# Substitutions in an antibody Fv against ribosomal protein uS17

The starting design is an antibody Fv modelled on the strands and adjoining loops of bacterial small ribosomal subunit protein uS17. All structures and outcomes here are computational predictions, not laboratory measurements.

Target: MRGYVVSDKMDKTIVVEVEDRVKHALYGKVLRRNKKIKAHDEENSAGIGDLVIISETRPLSATKRFRLVEIVEKAK

Starting design: VH: QVQLQQSGAELSKPGASVKMSCKASGYNFSVYGIHWIKQRPGQGLEWIGYIVQQNQWIEYNQNFKDKATLTADKSSSTAYMELSSLTSEDSAVYYCARFLISDRYWGQGTTLTVSS VL: DIQLTQSPSSLAVSAGDNVTMSCKSSQSLLYYLKNKNFLAWYQQKPGQSPKLLIYWASNRDSGVPDRFTGSGSGTDFTLTISRVQVEDLAIYYCHQQYYGTTFGGGTKLEIK

Backbone model:
Amino acid sequence: MRGYVVSDKMDKTIVVEVEDRVKHALYGKVLRRNKKIKAHDEENSAGIGDLVIISETRPLSATKRFRLVEIVEKAK
Amino acid sequence: QVQLQQSGAELSKPGASVKMSCKASGYNFSVYGIHWIKQRPGQGLEWIGYIVQQNQWIEYNQNFKDKATLTADKSSSTAYMELSSLTSEDSAVYYCARFLISDRYWGQGTTLTVSS
Amino acid sequence: DIQLTQSPSSLAVSAGDNVTMSCKSSQSLLYYLKNKNFLAWYQQKPGQSPKLLIYWASNRDSGVPDRFTGSGSGTDFTLTISRVQVEDLAIYYCHQQYYGTTFGGGTKLEIK
Repeated sequence: MRGYVVSDKMDKTIVVEVEDRVKHALYGKVLRRNKKIKAHDEENSAGIGDLVIISETRPLSATKRFRLVEIVEKAK
Repeated sequence: QVQLQQSGAELSKPGASVKMSCKASGYNFSVYGIHWIKQRPGQGLEWIGYIVQQNQWIEYNQNFKDKATLTADKSSSTAYMELSSLTSEDSAVYYCARFLISDRYWGQGTTLTVSS
Repeated sequence: DIQLTQSPSSLAVSAGDNVTMSCKSSQSLLYYLKNKNFLAWYQQKPGQSPKLLIYWASNRDSGVPDRFTGSGSGTDFTLTISRVQVEDLAIYYCHQQYYGTTFGGGTKLEIK
């Protein structure tokens, strides 16, 4: 799952805004919406505005169930 | 400065295996994907797969799942590709690359010749 | 998998001509959050590694002359080279990273 980092203020934690596609049940159209996901960033490698790939992992906390997989684009 | 330095040319026999390397420098190796690309003489570019060292995330082109094995070593900042059961169809230049959207680096390529 | 189809496979022109080549994707490459297309163009001269020309479909990489123009969105993309020079002899590839990684088959540009 791919998204932009919107917060990196916590140690080893980033917040990623991802596209959440919801198919319209009656007409089959894809509806697009955003959601924010906390992800673990062990080396504090990602920063605000970076494009990243995240993946599910075992729960690391009540709200952190994802980890940073890859940085695909650096900001600025 | 970012550099990807690939191992030297290989001459192999059919049925053998070969392992080539791609040493990264100038950036944090562990969180960026290293991609591998095949180019036979006079042919186009064919994506083999990629690896991210930190989490051992690996993806393969379906056509290479039984041909290529990707590994990476953090301490040496080096990615490896092993090609098995070599045939003449494996004779090609093999590139490693780092594909950030706006910042892309290619290794110089490793030439593999498989001859009977 | 996303397929990229480039056309023409080759073309030959005179120096000073304008050329246009096409890359068509089997699926949209548009990332709606930022309205950006995951499409790049490469130039590969004989005996060399590919060189990035264009990223995000239309952004020139540093040092690329402004006679190279990328355009298009979604599934249809175009590379235009204005006032072609002899040094532009190369094969041009499109490359997508929207889902997985795919290269087009290439367009060979020759100068008469």

Numbering is sequential along each chain. Binder residues are marked heavy or light, and unmarked residues belong to the target.

The heavy chain follows the strand from Arg67 to Glu73, making backbone hydrogen bonds with Ile71 and Val72, and reaches the loop bearing Glu43 and Ser45. The light chain's CDR-L1 covers the surface around Arg2, Tyr4 and Glu19.

## Trial 1: heavy G33Y + L100K, light Y31F + L33V

Heavy Gly33 grazes Glu70, and heavy Leu100 rests on Val72. Light Tyr31 contacts Arg2 and Tyr4, and light Leu33 meets Val18, Glu19 and Asn34. Predicted binding is much weaker than at the start. No reliable pose emerges, so contacts cannot explain why.

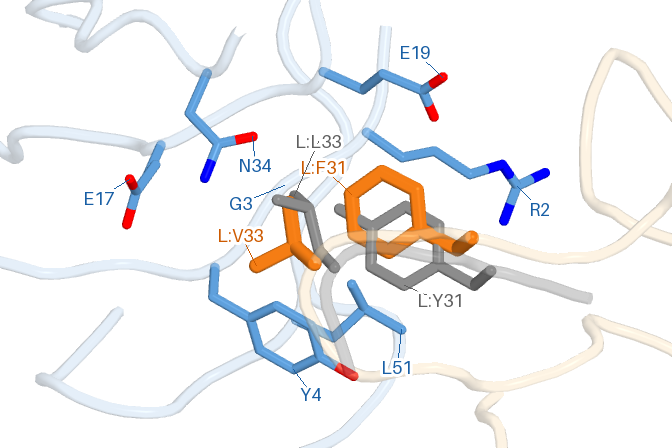
Light Y31F + L33V near Arg2, Tyr4 and Glu19, with old side chains gray, new ones orange and target residues blue. Throughout, dashed lines are the polar contacts of just the one model drawn; the description keeps to bonds found in a majority of the models.

## Trial 2: heavy Y32S + I101L, light Y31D + Y32D

Heavy Tyr32 lies against Ile71 and Lys74, and heavy Ile101 against Val72 and Glu73. The light tyrosines cover Arg2, Tyr4, Glu19 and Arg32. The variant underperforms in silico. The aspartates form salt bridges with target arginines, but lost packing and repulsion from Glu19 probably outweigh them.

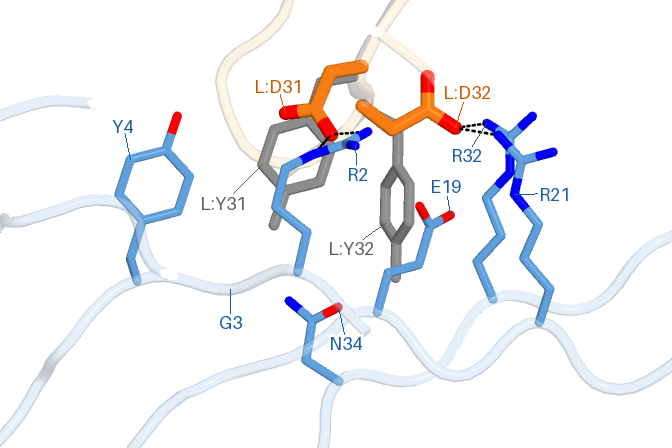
Light Y31D + Y32D near Arg2, Glu19, Arg21 and Arg32.

## Trial 3: heavy Y32D + N55Q + S102E, light F38W

Heavy Tyr32 covers Ile71, heavy Asn55 hydrogen-bonds to the strand backbone, heavy Ser102 bonds to Glu73, and light Phe38 touches Arg2 and Leu51. The set is predicted to be deleterious. Light Trp38 adds Val72, but heavy Asp32 hardly reaches Ile71 and heavy Glu102 approaches like-charged Glu73, both plausible costs.

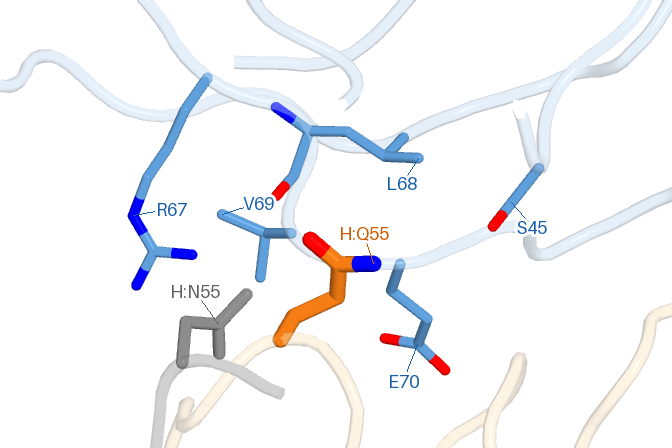
Heavy N55Q beside Arg67, Leu68 and Val69.

## Trial 4: heavy L100Q, light Y98D

Heavy Leu100 in CDR-H3 contacts Val72, while light Tyr98 in CDR-L3 hydrogen-bonds to Arg2 and Arg21. A weaker binder is expected. Light Asp98 forms salt bridges with both arginines, but light Tyr31 loses its Arg2 packing, and polar glutamine may suit Val72 poorly.

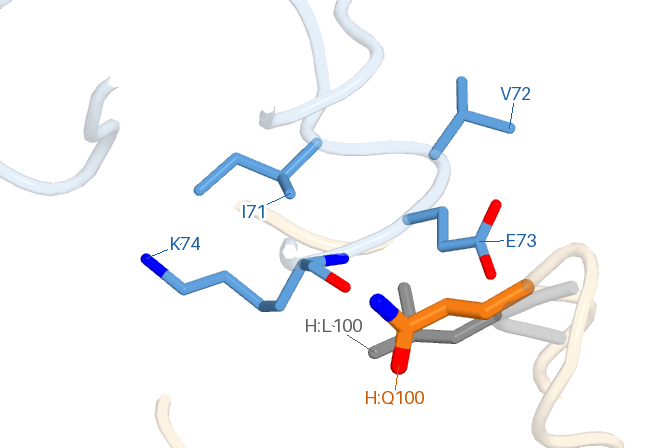
Heavy L100Q beside Val72.

## Trial 5: heavy N28K, light K34N

Heavy Asn28 in CDR-H1 hydrogen-bonds to Glu43 and Ser45, and light Lys34 leans on Tyr4. The variant is predicted to bind more tightly and replaces the start as the incumbent. Heavy Lys28 adds a salt bridge to Glu43, and light Asn34 hydrogen-bonds to Tyr4. Either pairing could account for the gain.

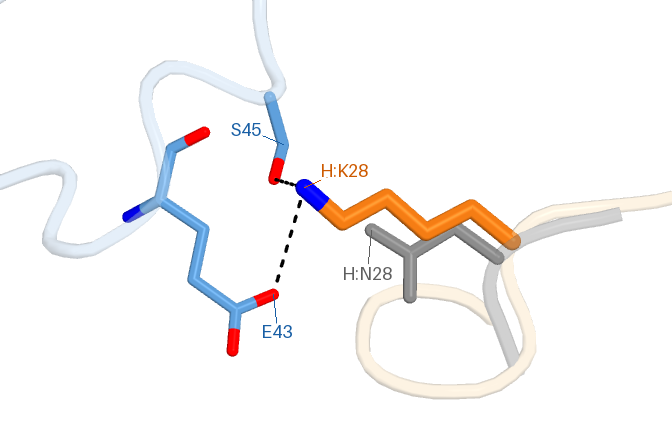
Heavy N28K with Glu43 and Ser45.

## Trial 6: heavy N55A, light Y31W + L33F + T101H

Heavy Asn55 contacts Arg67 and Leu68. Light Tyr31 touches Arg2 and Leu51, light Leu33 touches Tyr4 and Val18, and light Thr101 has no steady partner. Predicted binding is stronger, and all four substitutions carry forward.

Light Trp31 adds Tyr4, while light Phe33 spans Tyr4, Glu17, Val18, Glu19 and Asn34, suggesting that larger rings cover these strands better. Heavy Ala55 rests on Val69, and light His101 still lacks a partner.

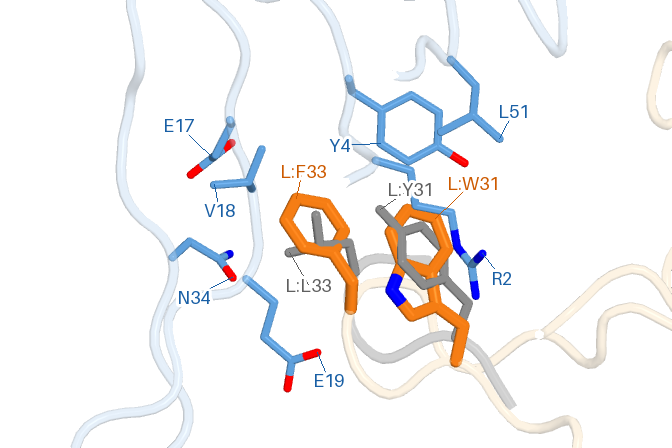
Light Y31W + L33F near Arg2, Tyr4 and Val18.

## Trial 7: heavy G33N, light F33L

Heavy Gly33 sits by Glu70, and light Phe33 covers the patch around Val18. The pair underperforms the incumbent in silico. Light Leu33 retains only Tyr4. Heavy Asn33 bonds to the Val69 backbone, but heavy Lys28 loses hydrogen bonds to the Glu43 loop, so either substitution may be responsible.

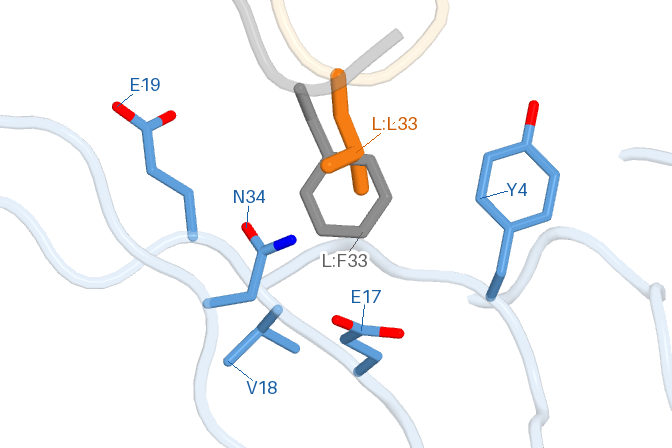
Light F33L near Tyr4, Val18 and Glu19.

## Trial 8: heavy Y32K + G33L

Heavy Tyr32 contacts Ile71 and Lys74, and heavy Gly33 skims Glu70. The variant is predicted to bind far more weakly. The pose shifts, neither new side chain packs well, and heavy Lys28 loses its Glu43 salt bridge. Ring loss and crowding are both plausible causes.

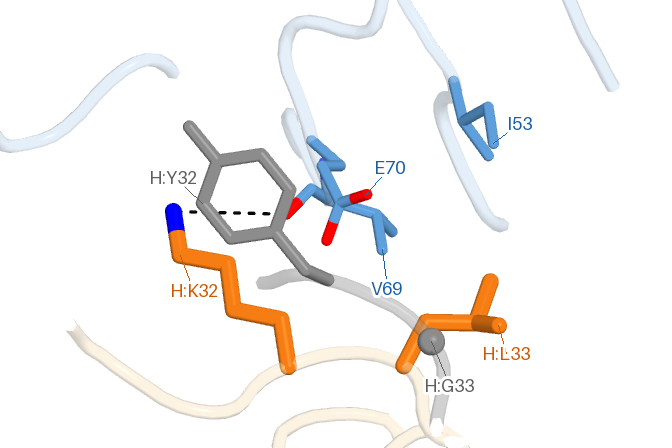
Heavy Y32K + G33L near Ile53, Val69 and Glu70, with the old binder laid onto the new pose.

## Trial 9: heavy S30T + V31P, light Y32H + Q97S

Heavy Ser30 bonds to Glu43, and heavy Val31 contacts Ser45 and Ile71. Light Tyr32 meets Glu19 and Arg32, while light Gln97 brushes Arg2 and Val72. The combination is predicted to be beneficial and becomes the incumbent.

Heavy Thr30 adds packing against Glu43, and heavy Gln54 gains hydrogen bonds to Asp41 and Ser45. Heavy Pro31 keeps valine's contacts and may stiffen the loop. Light His32 retains only Arg32, and light Ser97 remains peripheral.

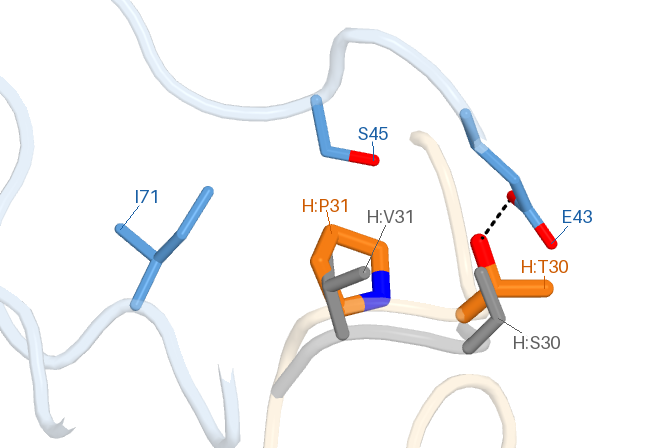
Heavy S30T + V31P with Glu43, Ser45 and Ile71.

## Trial 10: heavy P31L + L100Y, light H32Q + F33N

Heavy Pro31 bonds to the Ile71 backbone, heavy Leu100 meets Val72, light His32 meets Arg32, and light Phe33 covers the Val18 patch. Predicted binding is much weaker. Heavy Leu31 loses Ile71 and light Asn33 scarcely reaches the patch, which likely outweighs the added contacts of heavy Tyr100.

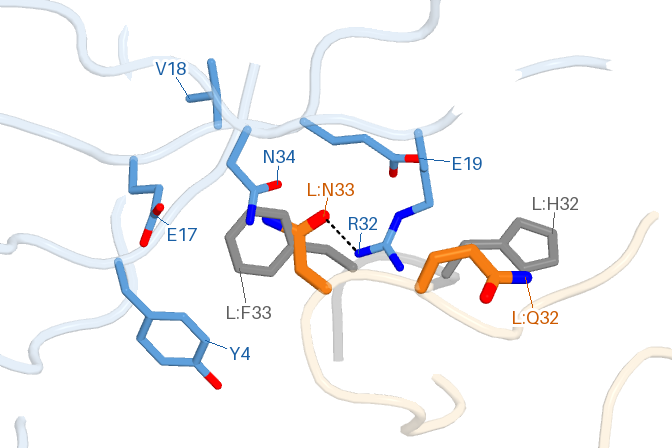
Light H32Q + F33N near Tyr4, Val18 and Arg32.

## Trial 11: heavy P31A + Y32S + Y50F, light F38L

Heavy Pro31 and heavy Tyr32 contact Ile71, heavy Tyr50 hydrogen-bonds to Glu70, and light Phe38 touches Arg2. A far weaker binder is expected. The Arg2 contact survives, so the likelier causes are thinner CDR-H1 packing and loss of the hydroxyl that bonds to Glu70.

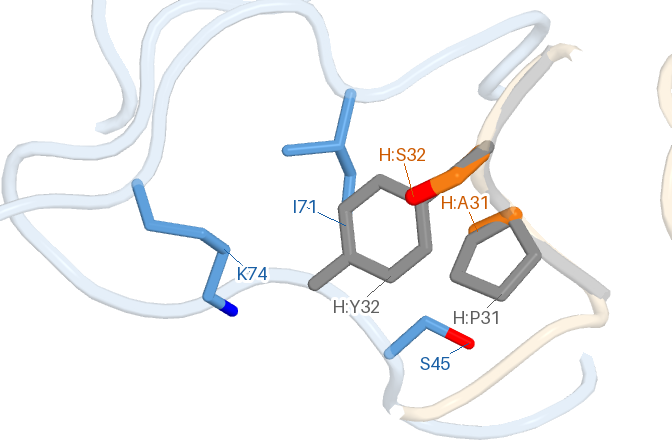
Heavy P31A + Y32S near Ser45, Ile71 and Lys74.

## Trial 12: heavy T30S + Q53K + S102I, light F38M

Heavy Thr30 bonds to Glu43, which heavy Gln53 grazes. Heavy Ser102 bonds to Glu73, and light Phe38 meets Arg2. The set is predicted to be strongly deleterious. Heavy Ser30 gives up packing and heavy Ile102 loses the hydrogen bond, modest changes that do not fully explain the drop.

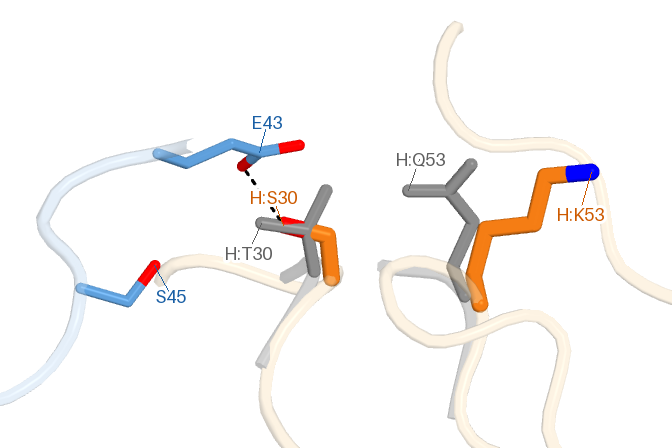
Heavy T30S + Q53K near Glu43 and Ser45.

## Trial 13: heavy L100Q + I101L, light F33T + F38H

The heavy pair rests on Val72 and Glu73, and the light phenylalanines on the Val18 patch and Arg2. The variant underperforms in silico. Heavy Gln100 bonds to the strand backbone and light Thr33 to Glu19, while light His38 only skims Arg2. Hydrogen bonds apparently fail to replace the packing.

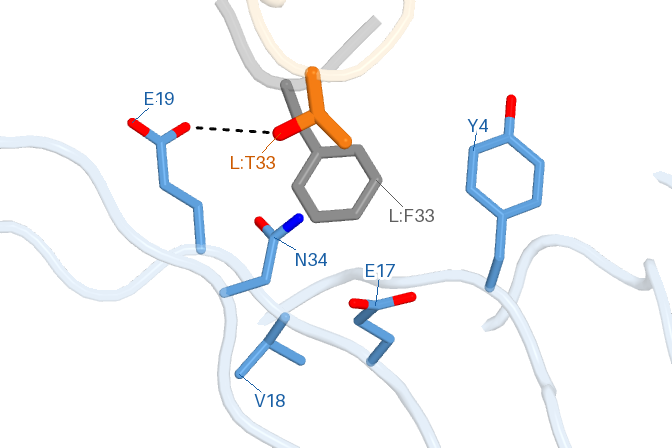
Light F33T near Val18 and Glu19.

## Trial 14: light F38W + Y98S

Light Phe38 lies against Arg2, to which light Tyr98 bonds through its backbone. The pair is predicted to be neutral, and the incumbent stays. Both contacts persist and light Trp38 adds Leu51, suggesting some tolerance here.

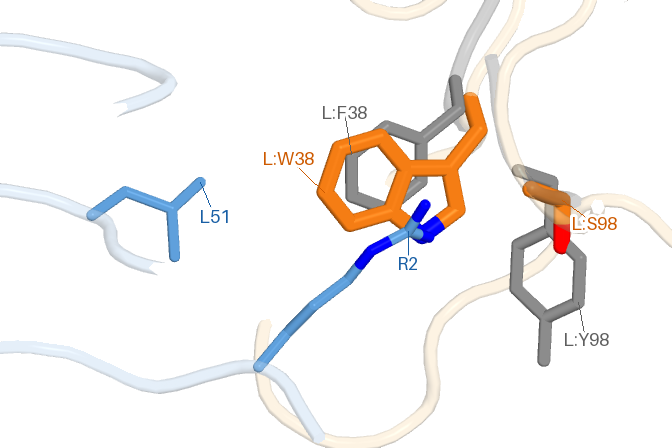
Light F38W + Y98S with Arg2 and Leu51.

## Trial 15: heavy G33I + F99T + S102V, light N34T

Heavy Gly33 grazes Glu70, and heavy Phe99 grazes Val72. Heavy Ser102 bonds to Glu73, and light Asn34 to Tyr4. Predicted binding is far weaker, with no dependable pose to explain it. Every variant replacing heavy Gly33 fares worse, hinting at little room there, though none isolates that change.

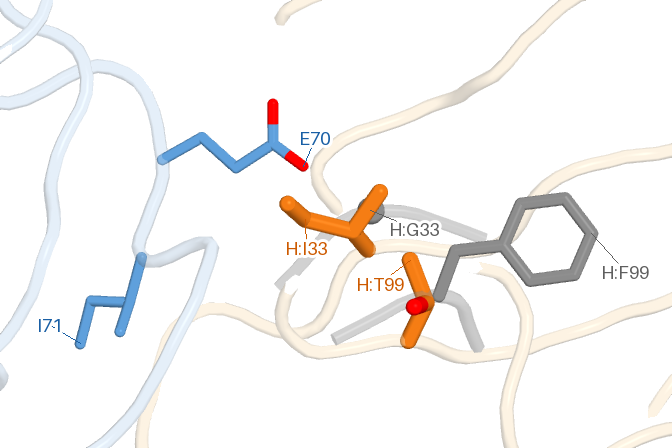
Heavy G33I + F99T near Glu70 and Ile71, with the variant laid onto the earlier design's pose.

## Trial 16: heavy Y32R, light N34S + F38I + Y98F

Heavy Tyr32 contacts Ile71 and Lys74, light Asn34 bonds to Tyr4, and the two light aromatics meet Arg2. The variant is expected to be a much weaker binder. The Arg2 contacts hold, but heavy Arg32 packs poorly, light Ser34 loses the Tyr4 bond and heavy Lys28 releases Glu43, all probable contributors.

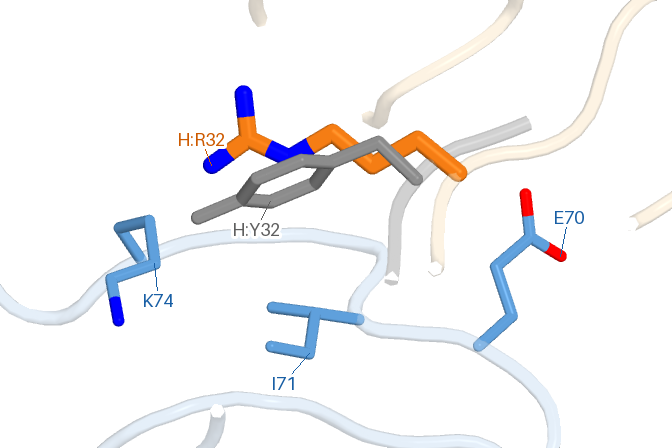
Heavy Y32R near Glu70, Ile71 and Lys74.

## The final design and what the target favors

The best design comes from trial 9 and carries heavy N28K + S30T + V31P + N55A and light Y31W + Y32H + L33F + K34N + Q97S + T101H. Its interface is modelled with confidence, and its predicted binding is much stronger than the starting design's.

Final design: VH: QVQLQQSGAELSKPGASVKMSCKASGYKFTPYGIHWIKQRPGQGLEWIGYIVQQAQWIEYNQNFKDKATLTADKSSSTAYMELSSLTSEDSAVYYCARFLISDRYWGQGTTLTVSS VL: DIQLTQSPSSLAVSAGDNVTMSCKSSQSLLWHFNNKNFLAWYQQKPGQSPKLLIYWASNRDSGVPDRFTGSGSGTDFTLTISRVQVEDLAIYYCHQSYYGHTFGGGTKLEIK

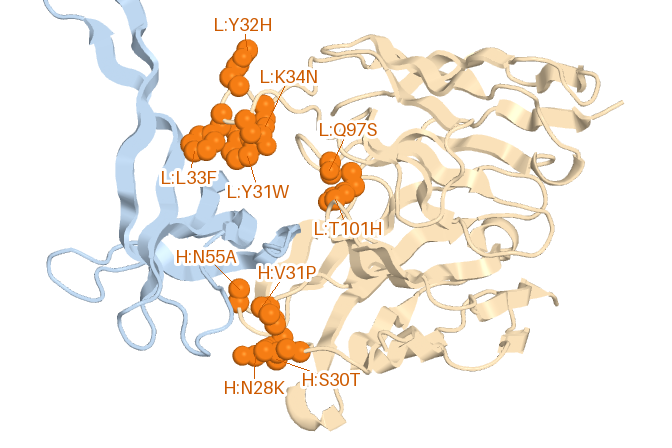
The final complex, with the target pale blue, the binder pale orange and side chains that differ from the start as orange spheres.

Because substitutions come in groups, preferences at single positions are inferences. Along the Glu70 to Glu73 strand, the predictions favor aromatic heavy Tyr32, aliphatic heavy Leu100 and heavy Ile101, and the hydroxyls of heavy Tyr50 and heavy Ser102. Backbone bonds from heavy Pro31 and heavy Ile101 anchor this stretch. At the acidic Glu43 loop, they favor positive heavy Lys28 and hydrogen-bonding heavy Thr30. Around Arg2, Tyr4 and Val18, they favor the large rings of light Trp31 and light Phe33, with polar light Asn34 alongside.

The predictions disfavor adding a side chain at heavy Gly33, replacing heavy Tyr32 with a small or charged residue, shrinking light Phe33, and trading packing for salt bridges or hydrogen bonds.